Designing a nanobody against a DUF2285 domain-containing protein

The target is a DUF2285 domain-containing protein from Sandaracinobacter neustonicus.

Target sequence: MVESSPVTLDEPPAAEAITAYDHAHLTLYLQLLDFAQCGGDWQQGVREIFEADPTIDPERSRHVYEAHLARARWISEKGYRGLVSGS

Starting nanobody, numbered sequentially like the target: QVQLVESGGGLVQAGGSLRLSCAASGSTFPILIMGWYRQAPGKQRDFLAVIMIDGISNYADSVKGRFTISRDNAKNTAYLQMNSLKVEDTAVYYCAATTSSSDGRVYWGQGTQVTVSS

Every structure and every effect on binding described here comes from computation rather than experiment.

The first candidate, I56W, is predicted to grip the target less tightly. The binder's Ile56, in CDR2, rests against the target's His23. Tryptophan keeps that contact and reaches Ala24 and Leu26, but the binder's Asp54 stops nestling against His23. The large ring may disturb its neighbor's fit, and the starting design remains the parent sequence.

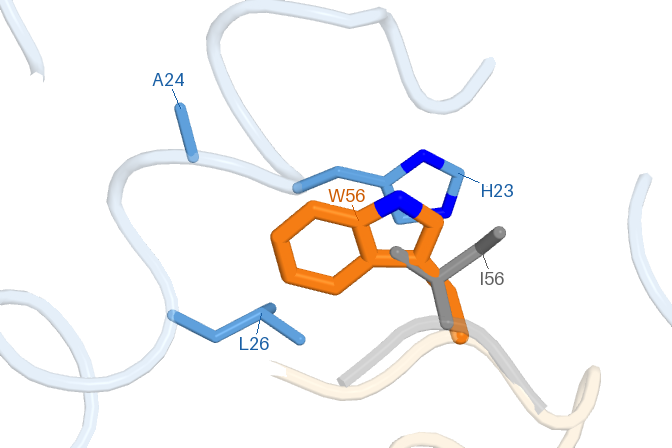
I56W near the target's His23, Ala24 and Leu26, with the old side chain gray, the new one orange and target residues blue. Only one of the repeated predictions is pictured each time, with dashes for its possible hydrogen bonds; the text follows the consensus of the predictions, so the two can differ.

I'd call D54G/V106T a heavy loser for predicted binding. In the parent sequence, Asp54 hydrogen-bonds to the target's His23, while Val106 in CDR3 lies against the target's Leu30, Leu33 and Asp34. The candidate yields no reliable complex, so neither swap can be singled out.

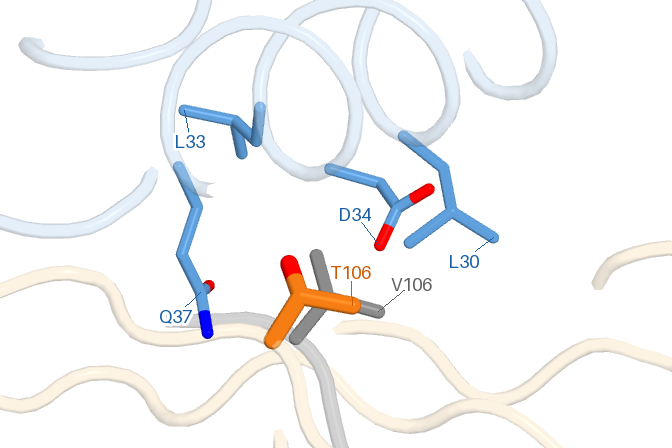
V106T beside the target's Leu30, Leu33, Asp34 and Gln37.

For D54S alone, the computed effect on binding is strongly unfavorable. Serine still touches the target's Leu83 but loses its hold on His23, hydrogen bond included. Aspartate's longer, charged side chain is probably what makes that bond possible.

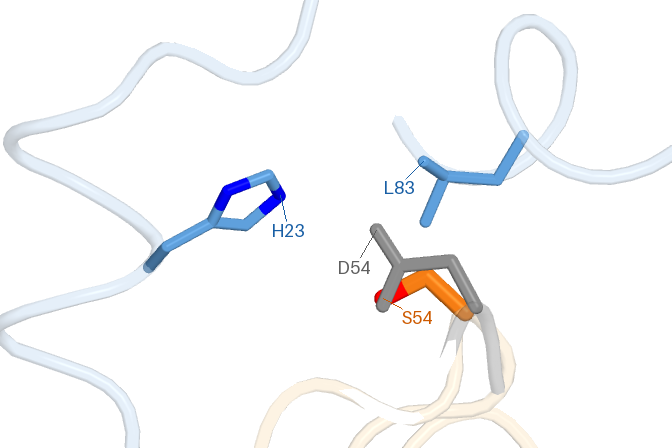
D54S with the target's His23 and Leu83.

The S57T/V106I form is expected to hold the target far less tightly. Ser57 in CDR2 has no lasting target contact, whereas Val106 has both side-chain contacts and a backbone hydrogen bond to the target's Gln37. No dependable binding mode emerges. Crowding at 106 is plausible, but the paired swaps leave that unproven.

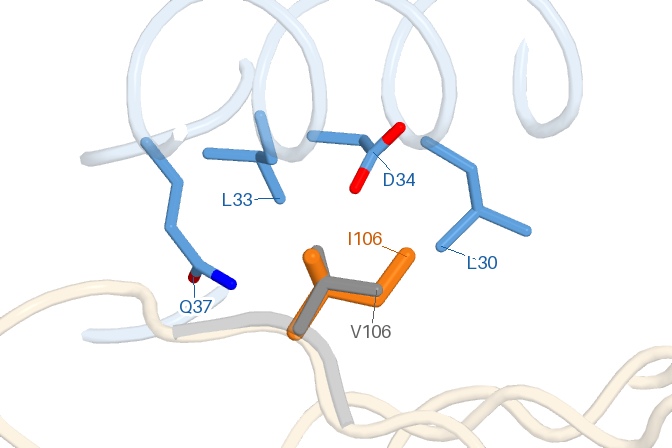
V106I among the target's Leu30, Leu33, Asp34 and Gln37.

I'd count G104M a loser for modelled binding. Gly104 in CDR3 only grazes the target's Leu33, Gln37 and Ser76, while methionine lies against Arg73 and Glu77. A greasy chain may suit those charged residues poorly, or the loop may need glycine's flexibility.

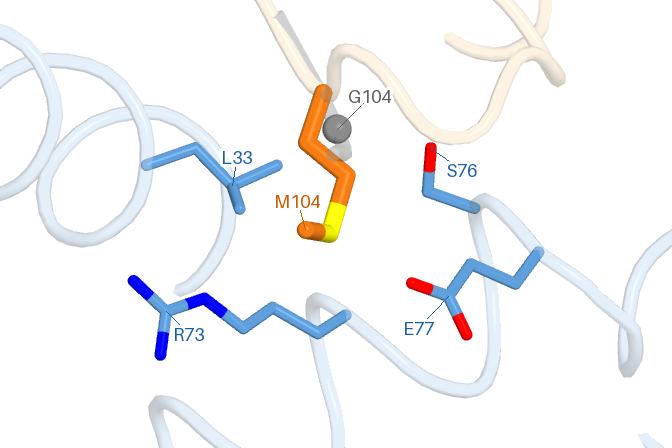
G104M with the target's Leu33, Arg73, Ser76 and Glu77.

With N58R/S101R, the predicted effect is about neutral. Position 58 in CDR2 goes from skimming the target to forming a salt bridge with its Glu3 and touching Ala24. Arg101 in CDR3 meets the target's Tyr80 and, like the serine before it, bonds through its backbone to Ser76. The cost of ordering and desolvating long arginines may offset these gains, and the parent sequence stays unchanged.

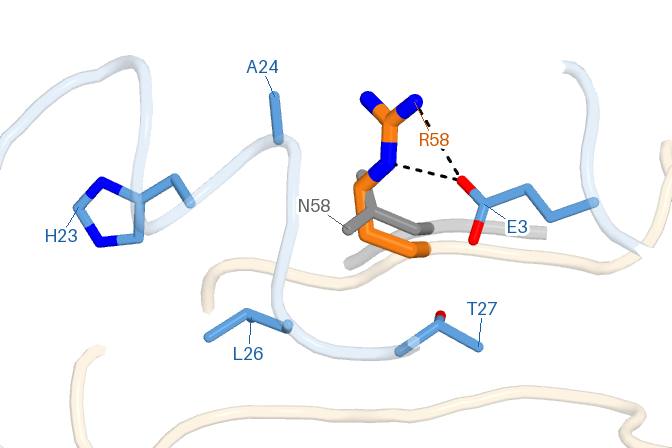
N58R near the target's Glu3, His23, Ala24, Leu26 and Thr27.

The S100V form is predicted to grip the target more tightly. This CDR3 position lies against the target's Tyr80 both before and after the swap. The likely gain is in the quality of the contact, since valine offers the aromatic ring a nonpolar surface in place of a hydroxyl. S100V joins the parent sequence.

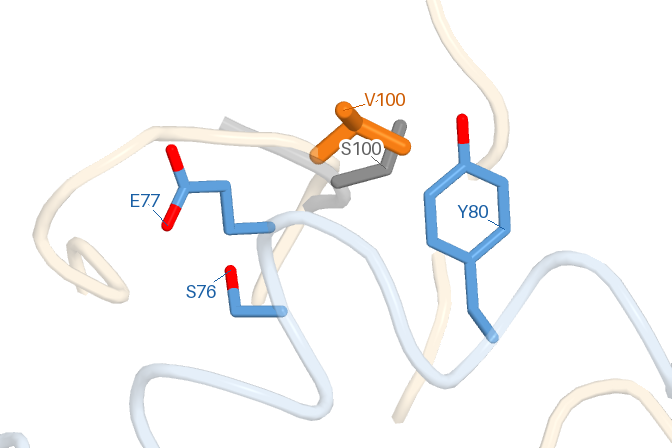
S100V beside the target's Ser76, Glu77 and Tyr80.

I'd call V50Q a major loser for expected binding. Val50 in CDR2 sits against the target's Leu26, and with glutamine the complex cannot be placed reliably. A longer, polar side chain probably fits badly against that leucine.

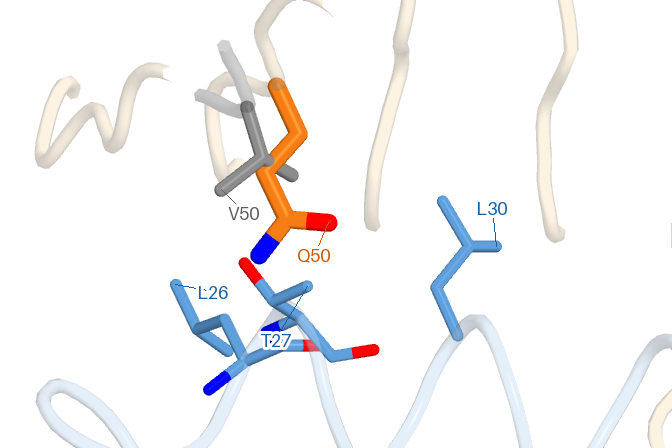
V50Q with the target's Leu26, Thr27 and Leu30.

For V50Y, the computed effect is strongly unfavorable too. Again no trustworthy complex replaces the one in which valine meets the target's Leu26. Glutamine and tyrosine are both larger and more polar than valine, which suggests a tight, oily space.

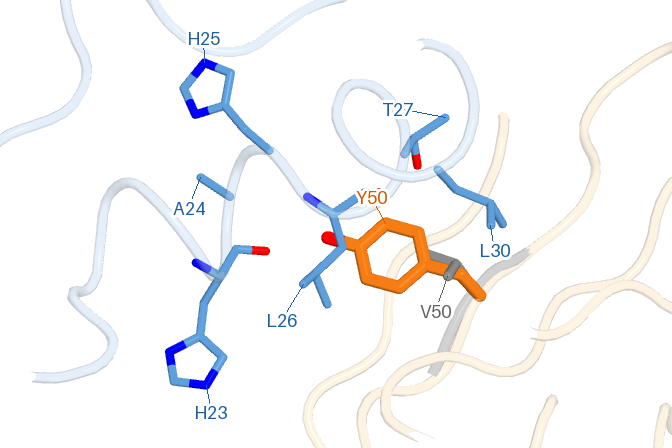
V50Y laid onto the earlier design's pose, near the target's His23, Leu26, Thr27 and Leu30.

The G104R form is modelled as holding the target much less tightly. Where glycine made only glancing contact, arginine forms a salt bridge with the target's Glu77 but also approaches the like-charged Arg73. The binder's Thr99 and Ser101 lose their backbone hydrogen bonds to the target's Ser76. As with methionine, a long side chain seems unwelcome here, and repulsion may add to the cost.

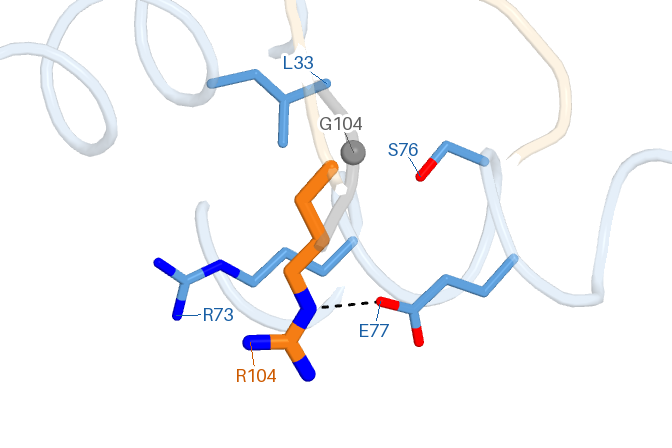
G104R among the target's Leu33, Arg73, Ser76 and Glu77.

I'd call T99I/D103Y a winner for predicted binding. In CDR3, Ile99 gives up threonine's backbone bond to the target's Ser76 and has no persistent contact, while Tyr103 settles against the target's Glu77, where aspartate had only brushed Leu33 and Arg73. The backbone bonding to Ser76 also passes from the binder's Ser101 to Gly104. A better-seated loop could explain the gain, though neither swap can claim it alone. Both enter the parent sequence.

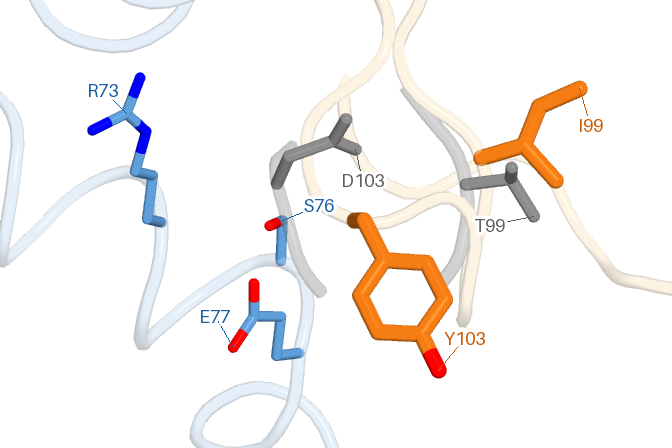
T99I/D103Y near the target's Arg73, Ser76 and Glu77.

With G35R/V106I, the expected effect is severely unfavorable. Gly35 in CDR1 lies just within reach of the target's Leu30, which Val106 also contacts. No credible complex results. Both swaps add bulk near that leucine, and either could be responsible.

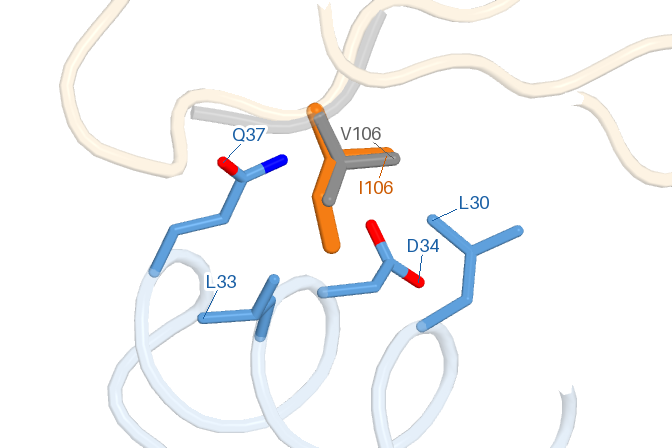
V106I laid onto the earlier design's pose, beside the target's Leu30, Leu33, Asp34 and Gln37.

The M52H form is predicted to grip less tightly. Met52 in CDR2 spans the target's Ile18, Leu26 and Leu83. Histidine keeps the first two but misses Leu83, and the binder's Ile53 loses the target's Val84. Flexible, nonpolar methionine probably fills this hydrophobic patch better than a rigid, polar ring.

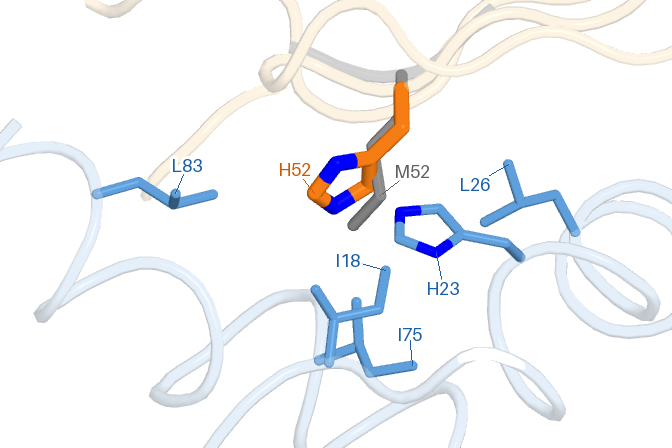
M52H with the target's Ile18, His23, Leu26, Ile75 and Leu83.

I'd rate the reversal V100S a big loser for computed binding. Serine still touches the target's Tyr80, and the binder's Ser101 even gains hydrogen bonds to Tyr80 and Ser76, although its Ile33 loses the target's Leu26. Valine has now outperformed serine in two backgrounds, supporting a nonpolar partner for the ring.

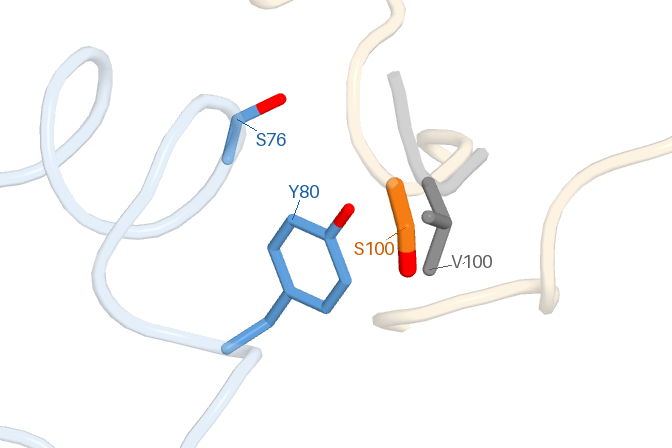
V100S beside the target's Ser76 and Tyr80.

For I33Y/I56Q, the predicted effect is strongly unfavorable. Ile33 in CDR1 contacts the target's Leu26 and Leu30, and tyrosine trades Leu30 for Leu33. Gln56 stays against the target's His23. Elsewhere, the binder's Leu32 loses the target's Tyr80, and contacts around Leu30 reshuffle. The bulky ring may shift the fit, but glutamine's share of the loss is unknown.

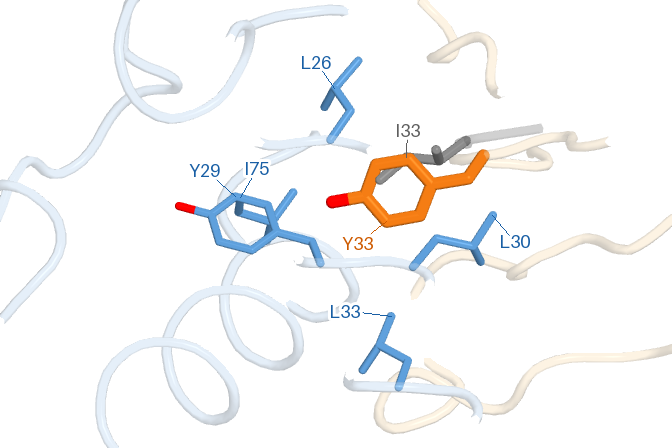
I33Y among the target's Leu26, Tyr29, Leu30, Leu33 and Ile75.

The A96Y form is expected to hold the target far less tightly. Ala96, at the base of CDR3, hardly reaches the target's Leu30. Tyrosine makes full contact, but the binder's Val106 loses that same leucine, so the ring appears to displace a better-fitting partner.

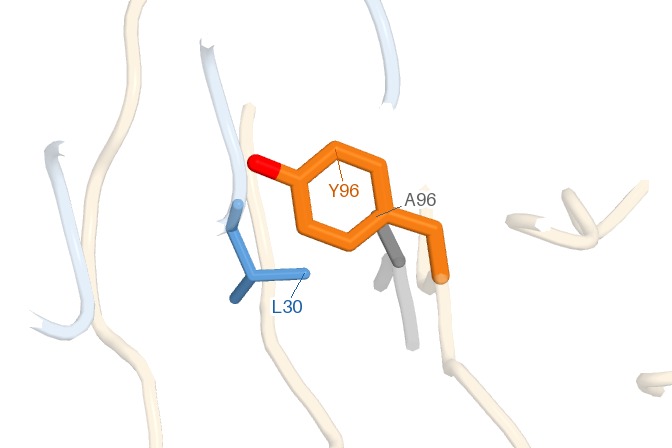
A96Y next to the target's Leu30.

I'd call G35N neutral for modelled binding. Asparagine touches the target's Thr27 and Leu30, where glycine only skimmed Leu30. There seems to be room for a modest side chain, but the added contact brings no clear benefit, and the parent sequence keeps glycine.

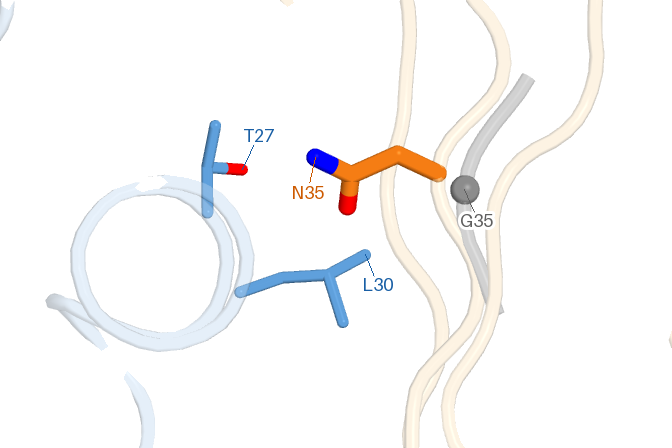
G35N with the target's Thr27 and Leu30.

With L32G/Y103D, the computed effect is unfavorable. In CDR1, glycine gives up Leu32's contacts with the target's Ser76 and Tyr80. Asp103 only grazes the target's Glu77, where tyrosine sat firmly, and brings a like charge near it. New hydrogen bonds from the binder's Ser101 and Ser102 to Ser76 do not compensate, and either swap could account for the loss.

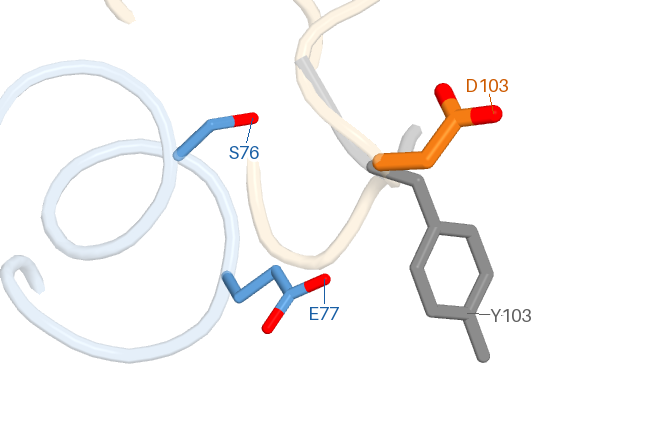
Y103D near the target's Ser76 and Glu77.

The best design overall carries T99I/S100V/D103Y. Its interface is modelled with confidence, and it is predicted to bind far better than the starting nanobody.

Final sequence: QVQLVESGGGLVQAGGSLRLSCAASGSTFPILIMGWYRQAPGKQRDFLAVIMIDGISNYADSVKGRFTISRDNAKNTAYLQMNSLKVEDTAVYYCAATIVSSYGRVYWGQGTQVTVSS

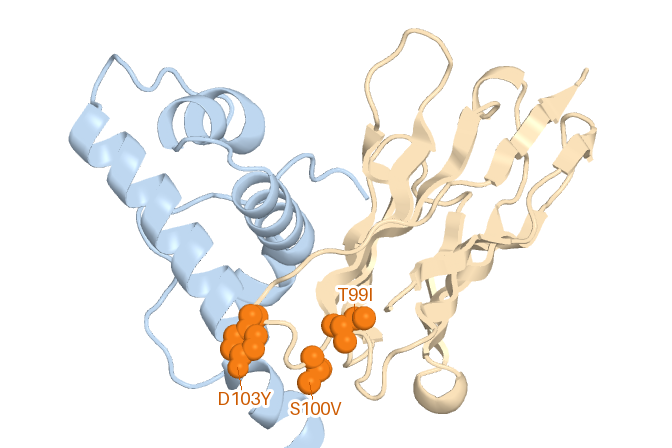
The whole final complex, with the target pale blue, the binder pale orange and side chains that differ from the start as orange spheres.

The predictions favor a binder that covers this target's helical face with well-fitted nonpolar side chains. On the binder, that means compact Val50 against the target's Leu26, flexible Met52 across Ile18, Leu26 and Leu83, and valine rather than serine at 100 against Tyr80. Asp54 is the best-supported polar anchor, bonding to the target's His23, with Ile56 preferred over tryptophan beside it.

In CDR3, the predictions favor glycine at 104, whose backbone bonds to the target's Ser76, and Ile99 with Tyr103 as a pair. The binder's Leu32, Ile33 and Val106 also carry the interface, though they were only changed alongside other residues. Its framework residues Phe47 and Trp108, never varied, meet the target's Thr27 and Asp34 respectively.

The predictions discourage large side chains at binder positions 50, 96 and 104, histidine at 52, and positive charge beside the target's Arg73. An added contact or salt bridge is not enough by itself, especially when it unseats the contacts around it.